Engineer: A tyrosine on one of the target's strands shares the site with a leucine, a valine and several charged residues. The target is the ATP synthase F1 complex delta/epsilon subunit N-terminal domain-containing protein from Candidatus Beckwithbacteria.

Target sequence: MAEDKSKLHLIIVDPDKIIYEGDALRVFAPGKIAELALLPQHTPLYSELTAGTIKVEEVSGGNQEFKIDGGVAKIQNNELHILIGF

Starting minibinder: DEQEEEEESESRRRIRKQFLRALFDLLEDLIQAFFPGEEIDFDFDFDIANAEEWLEEFERLAKELDEGDDGARAFEKLIKLFKLFLEREKREQQ

Analyst: That tyrosine is target Y46, and the binder meets the site with helices 1 and 3. The structures are computed, not measured, as is every verdict on whether binding rises, falls or holds. Each trial's substitutions are made in the binder and compared with the template, the best design so far.

Engineer: The first trial is D29Q, in helix 1. D29 lies against target Y46, hydrogen-bonds to it and forms a salt bridge with target K74. What happens?

Analyst: Computed binding goes down, and the variant has no reliable placement. Glutamine can hydrogen-bond but is neutral, so losing the salt bridge is a likely cause.

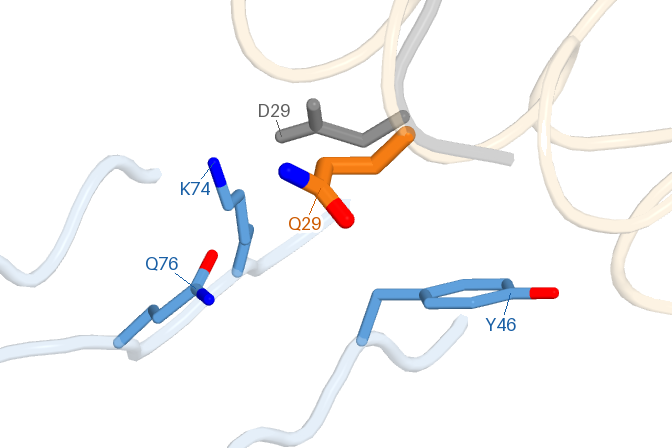
D29Q near target Y46, K74 and Q76, with the old side chain gray, the new one orange and target residues blue. In every panel, a dashed line is a polar contact in that particular model; the discussion ignores those that don't recur across predictions.

Engineer: What about I15Q+L30K, both in helix 1? I15 rests against target D16 and K17, and L30 against target Y46.

Analyst: The pair underperforms in silico, leaving the binding mode uncertain. Two nonpolar contacts turn polar, and either change could be responsible.

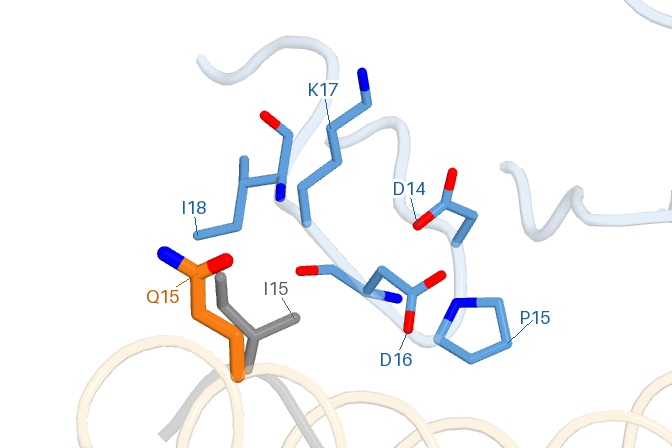
I15Q overlaid on the template's pose, beside target D16, K17 and I18.

Engineer: Q18D+F19V is on the same helix. Q18 grazes target I18, while F19 covers target V13, D14, P15 and L83.

Analyst: This is predicted to impair binding, and no dependable pose emerges. Valine probably cannot fill the space the ring occupied, though the new aspartate may contribute.

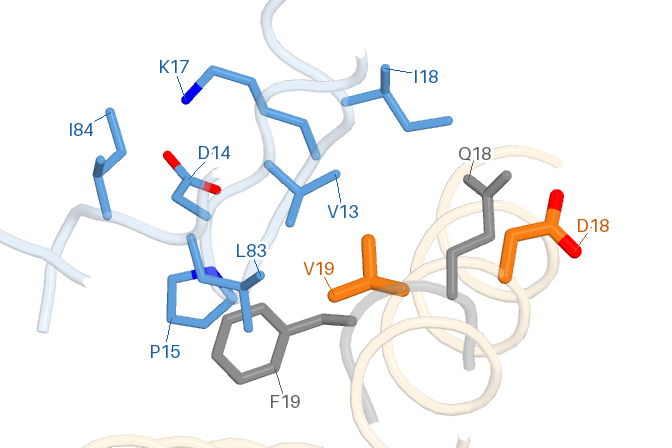
Q18D+F19V with target V13, P15, I18 and L83.

Engineer: And A22G+A74Q? A22 in helix 1 touches target L83; A74 in helix 3 just brushes target S47, E48 and V72.

Analyst: They are expected to hurt, and the docking becomes uncertain. Glycine removes a methyl group and tends to loosen helices, while glutamine may crowd its neighbors. The effects can't be separated.

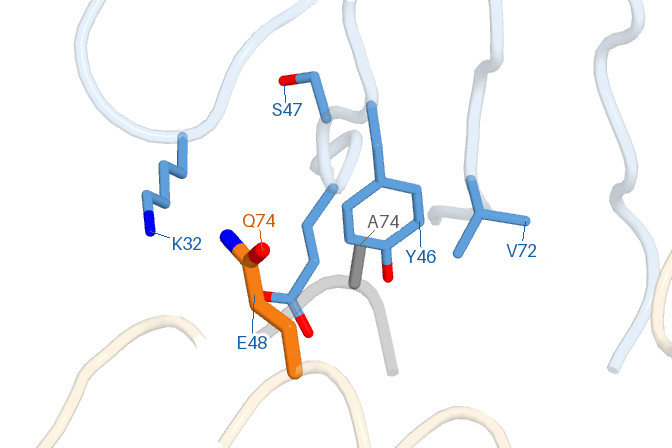
A74Q beside target S47, E48 and V72.

Engineer: In R16F+R88Y, helix 1's R16 skims target P15. Helix 3's R88 contacts target P15 and D16, forming a salt bridge with the latter.

Analyst: The pair is predicted to destabilize the complex, with no trustworthy pose. Tyrosine cannot replace that charge pairing, a plausible cost, but R16F is not cleared.

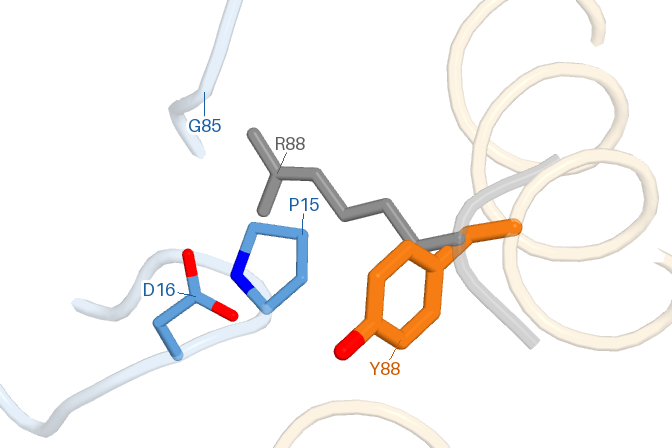
R88Y overlaid on the template's pose, near target P15 and D16.

Engineer: What does A74V do, given the alanine's faint contact with target S47, E48 and V72?

Analyst: Computed binding stays about level. V74 settles against target E48 and V72, while binder I15 reaches target I18 and binder L26 reaches target Y46. A small nonpolar group seems to fit, but the added contacts bring no clear benefit. The starting design remains the template.

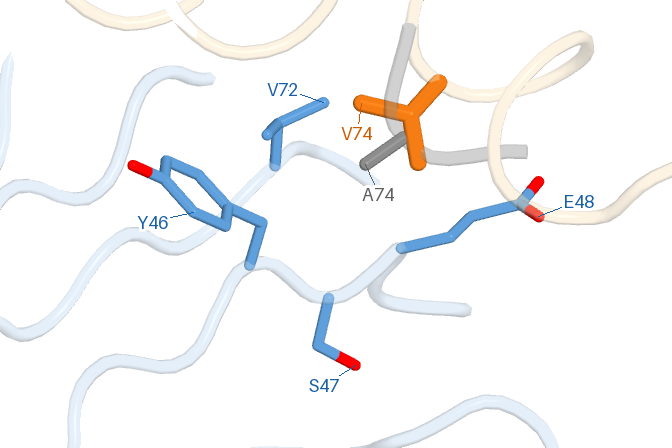
A74V with target S47, E48 and V72.

Engineer: L26I+L81M involves both helices. L26 leans on target K74, and L81 on target L83 and F86.

Analyst: Computed binding goes up sharply, making this the new template. I26 touches target Y46 and L83 as well as K74, and M81 adds target I84. Branched isoleucine and flexible methionine may fit the nonpolar surface more closely, though neither earns the credit alone. The gain comes even though binder R73 and K77 lose their salt bridges to target E48, and K77 its side-by-side contact with target F86.

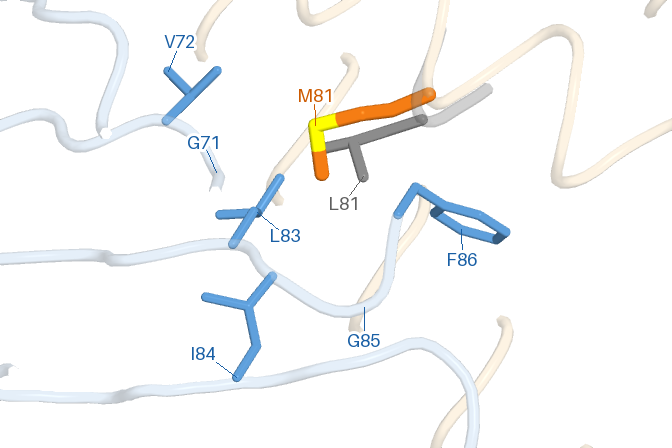
L81M among target L83, I84 and F86.

Engineer: From there, what about I26V+L30Y? I26 spans target Y46, K74 and L83, and L30 adjoins Y46.

Analyst: It underperforms badly in silico, without a credible pose. Valine may fall short of the surface, or tyrosine may be too bulky beside the target's own ring.

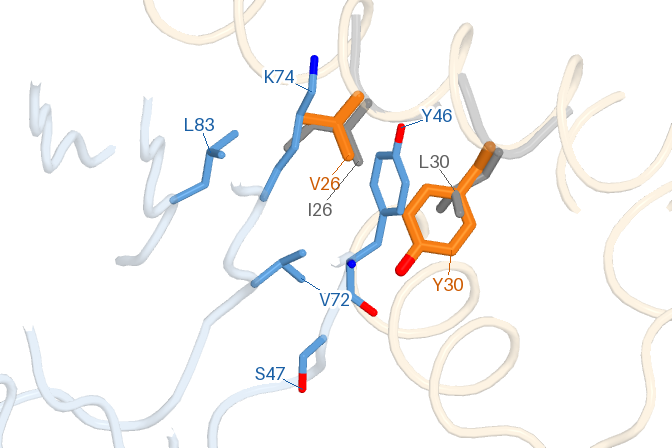
I26V+L30Y around target Y46, K74 and L83.

Engineer: I26E+R73W+F85L alters that same isoleucine and helix 3. R73 lightly touches target K32 and E48, and F85 lies against target P15 and F86.

Analyst: The set is expected to hurt greatly, and its placement is unresolved. Glutamate might seem a partner for target K74, but putting a charge against target Y46 and L83 is probably costly. The other substitutions blur the blame.

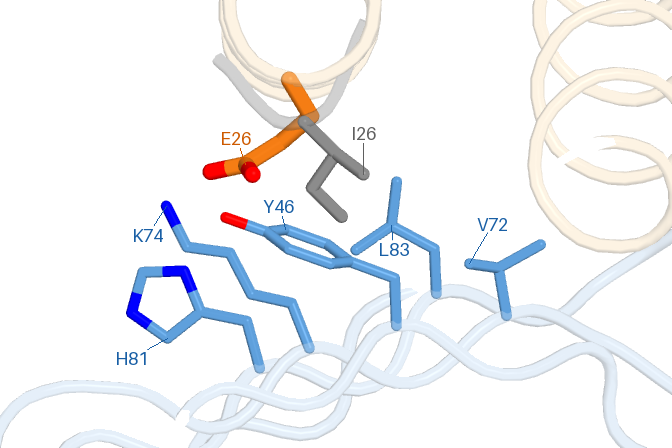
I26E overlaid on the template's pose, near target Y46, K74 and L83.

Engineer: How does L30Q fare alone? The leucine's partner is target Y46.

Analyst: Computed binding falls steeply, and no convincing pose remains. This isolates position 30: glutamine is similar in size but polar, suggesting that the ring needs a nonpolar neighbor. The earlier lysine and tyrosine variants also carried polar groups here.

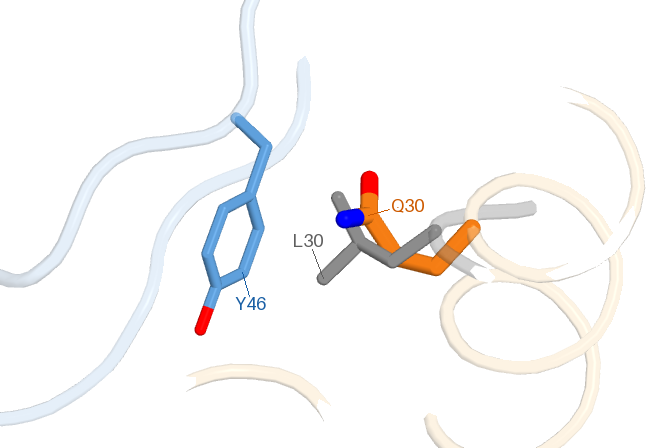
L30Q beside target Y46.

Engineer: Take L23K+R73L. L23 in helix 1 contacts target L83, and R73 sits at the fringe of target K32 and E48.

Analyst: They are predicted to impair binding severely, leaving the arrangement in doubt. A charge against target L83 looks unfavorable, although losing the arginine could matter too.

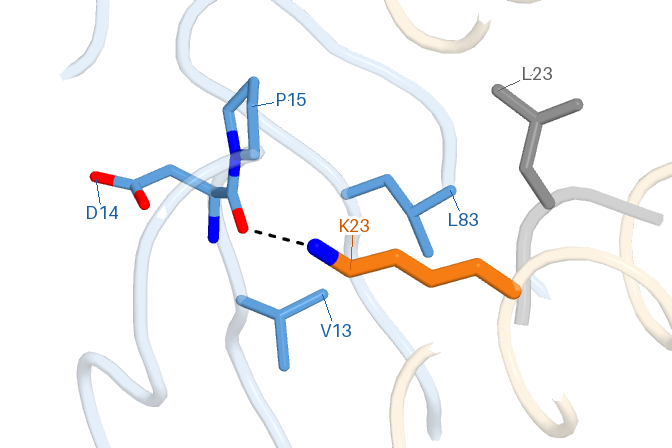
L23K near target V13, P15 and L83.

Engineer: And I15Q+K77Y+M81V? I15 meets target D16 and K17. Helix 3's K77 runs along target E48, G71 and V72 and hydrogen-bonds to the backbone of target F86. M81 touches target L83, I84 and F86.

Analyst: Together they are predicted to destabilize the complex greatly, with no settled pose. Tyrosine may disrupt the backbone bond, valine lacks methionine's reach, and I15Q has already appeared in a weaker variant. No single cause stands out.

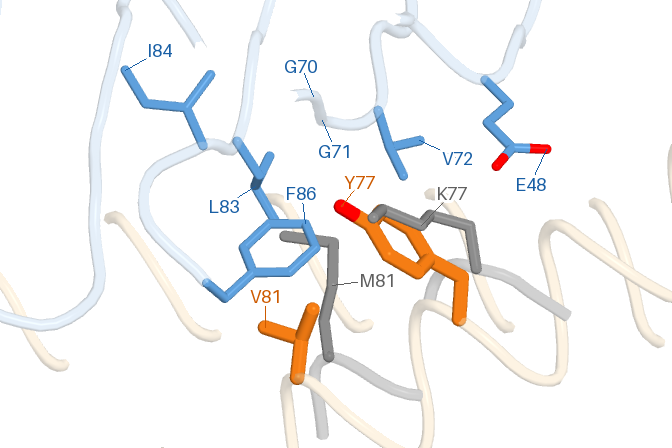
K77Y+M81V with target E48, V72, L83 and F86.

Engineer: What about A22L, where the alanine touches only target L83?

Analyst: It outperforms the template in silico and replaces it. L22 keeps L83 and extends to target H81. The larger nonpolar side chain probably fills spare room, consistent with the decline in the variant carrying glycine here.

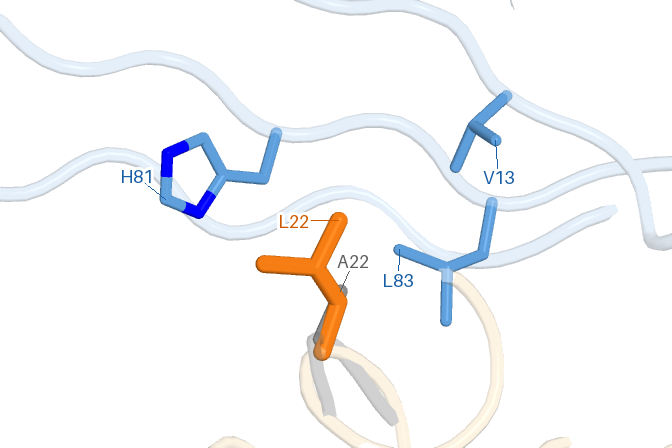
A22L beside target V13, H81 and L83.

Engineer: Next is F19L+L30M+F85L. F19 now contacts target V13, D14, P15, L83 and F86; L30 meets target Y46; F85 meets target P15 and F86.

Analyst: Predicted binding is essentially unchanged, so the template stays. L19 retains only target V13 and P15, L85 retains P15, and M30 still meets Y46. Elsewhere, binder A33 and F34 reach Y46, and binder I26 trades it for target H81, while binder I15 and L22 lose target D16 and L83, respectively. Gains may offset losses. Sizable nonpolar replacements seem tolerable here, at least together.

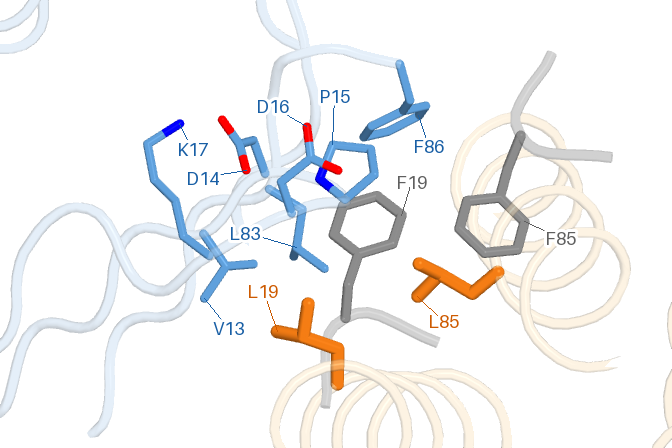
F19L+F85L near target V13, P15, L83 and F86.

Engineer: In D1N+A33I+L84K, neither D1 at the chain's start nor A33 in helix 1 has a steady target contact. L84 in helix 3 rests on target F86.

Analyst: This is expected to help, and it becomes the template. I33 reaches target Y46, K84 still lies along target F86, and N1 stays off the interface. Binder A74 loses a contact with Y46, and binder R73 comes close to the like-charged target K32. Extra nonpolar cover on the tyrosine is a plausible reason for the gain, but no substitution is isolated.

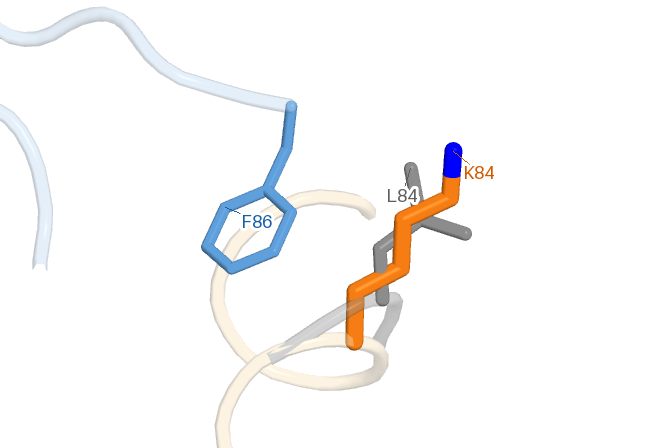
L84K beside target F86.

Engineer: What of I26M+K77G? Here I26 touches target Y46 and K74. K77 still follows target E48, G71 and V72 and bonds to the backbone of target F86.

Analyst: Computed binding drops. M26 adds target H81 and L83, but G77 only grazes target E48 and V72, and the hydrogen bond disappears. Binder M81 shifts from target I84 toward G71 and V72, and binder A74 regains target Y46 as binder I33 loses it. Removing the lysine probably outweighs the new contacts, though methionine may share the blame.

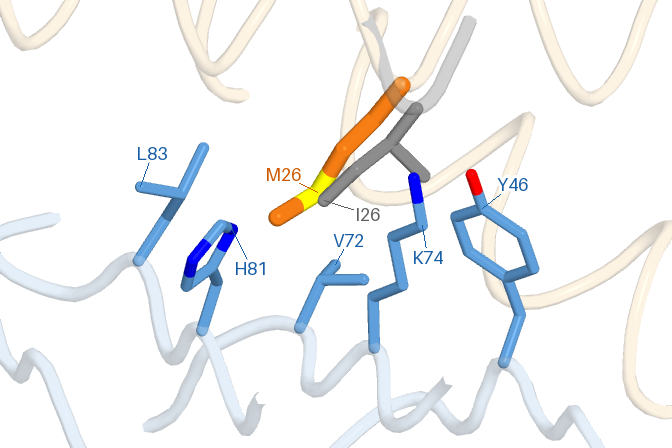
I26M among target Y46, K74, H81 and L83.

Engineer: L78F+K84R lies in helix 3, where L78 touches target V72 and K84 touches target F86.

Analyst: The pair is predicted to impair binding heavily. Both keep their partners, R84 adds a hydrogen bond to the F86 backbone, and binder R16 gains a salt bridge with target D16. Binder R73, A74 and K77 lose target K32, S47 and G71, respectively. The larger ring may nudge the helix aside, but the contacts don't explain so large a drop.

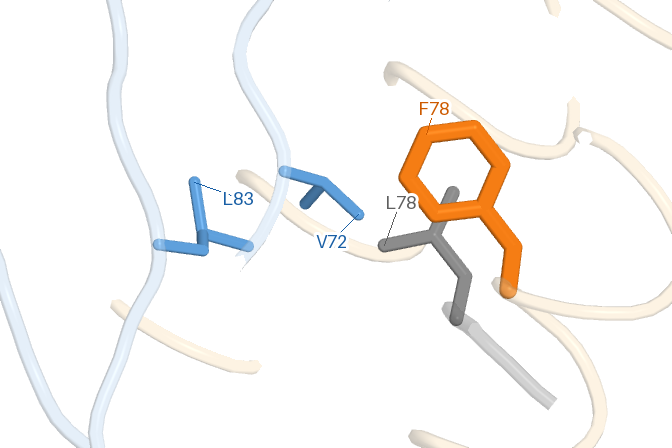
L78F near target V72 and L83.

Engineer: Which design is best overall?

Analyst: The one carrying D1N+A22L+L26I+A33I+L81M+L84K. It far outperforms the starting design in silico, and its interface is modelled with confidence.

Final sequence: NEQEEEEESESRRRIRKQFLRLLFDILEDLIQIFFPGEEIDFDFDFDIANAEEWLEEFERLAKELDEGDDGARAFEKLIKMFKKFLEREKREQQ

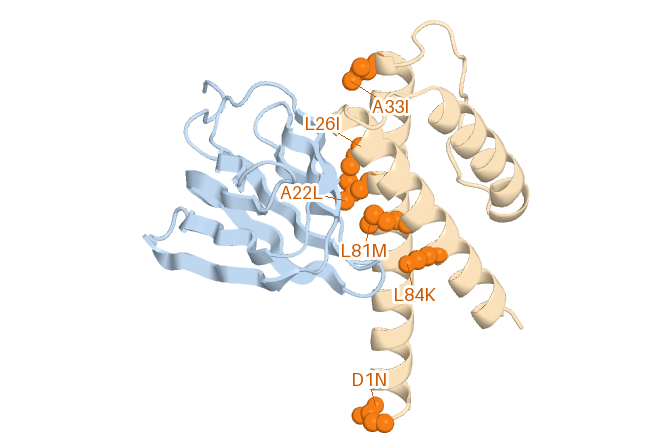
The final complex, with the target pale blue, the binder pale orange and side chains that differ from the start as orange spheres.

Engineer: So what does this target want from a binder?

Analyst: The predictions favor nonpolar cover over target Y46 and L83. Around Y46, that means isoleucine at binder positions 26 and 33, and leucine or perhaps methionine at 30. Around L83 and its neighbors, it means a sizable hydrophobic residue at 19, leucine at 22 and 23, and methionine at 81.

They also favor keeping binder D29 for target Y46 and K74, binder K77 for the backbone of target F86, and binder R88 for target D16. The clearest evidence concerns positions 22, 29 and 30, each changed alone; most of the rest comes from combined substitutions.

The predictions disfavor polar groups at 30 and neutralizing D29 and, less certainly, charges at 23 or 26, small residues at 19, 22, 77 or 81, and extra bulk at 78. Added contacts alone do not guarantee better computed binding.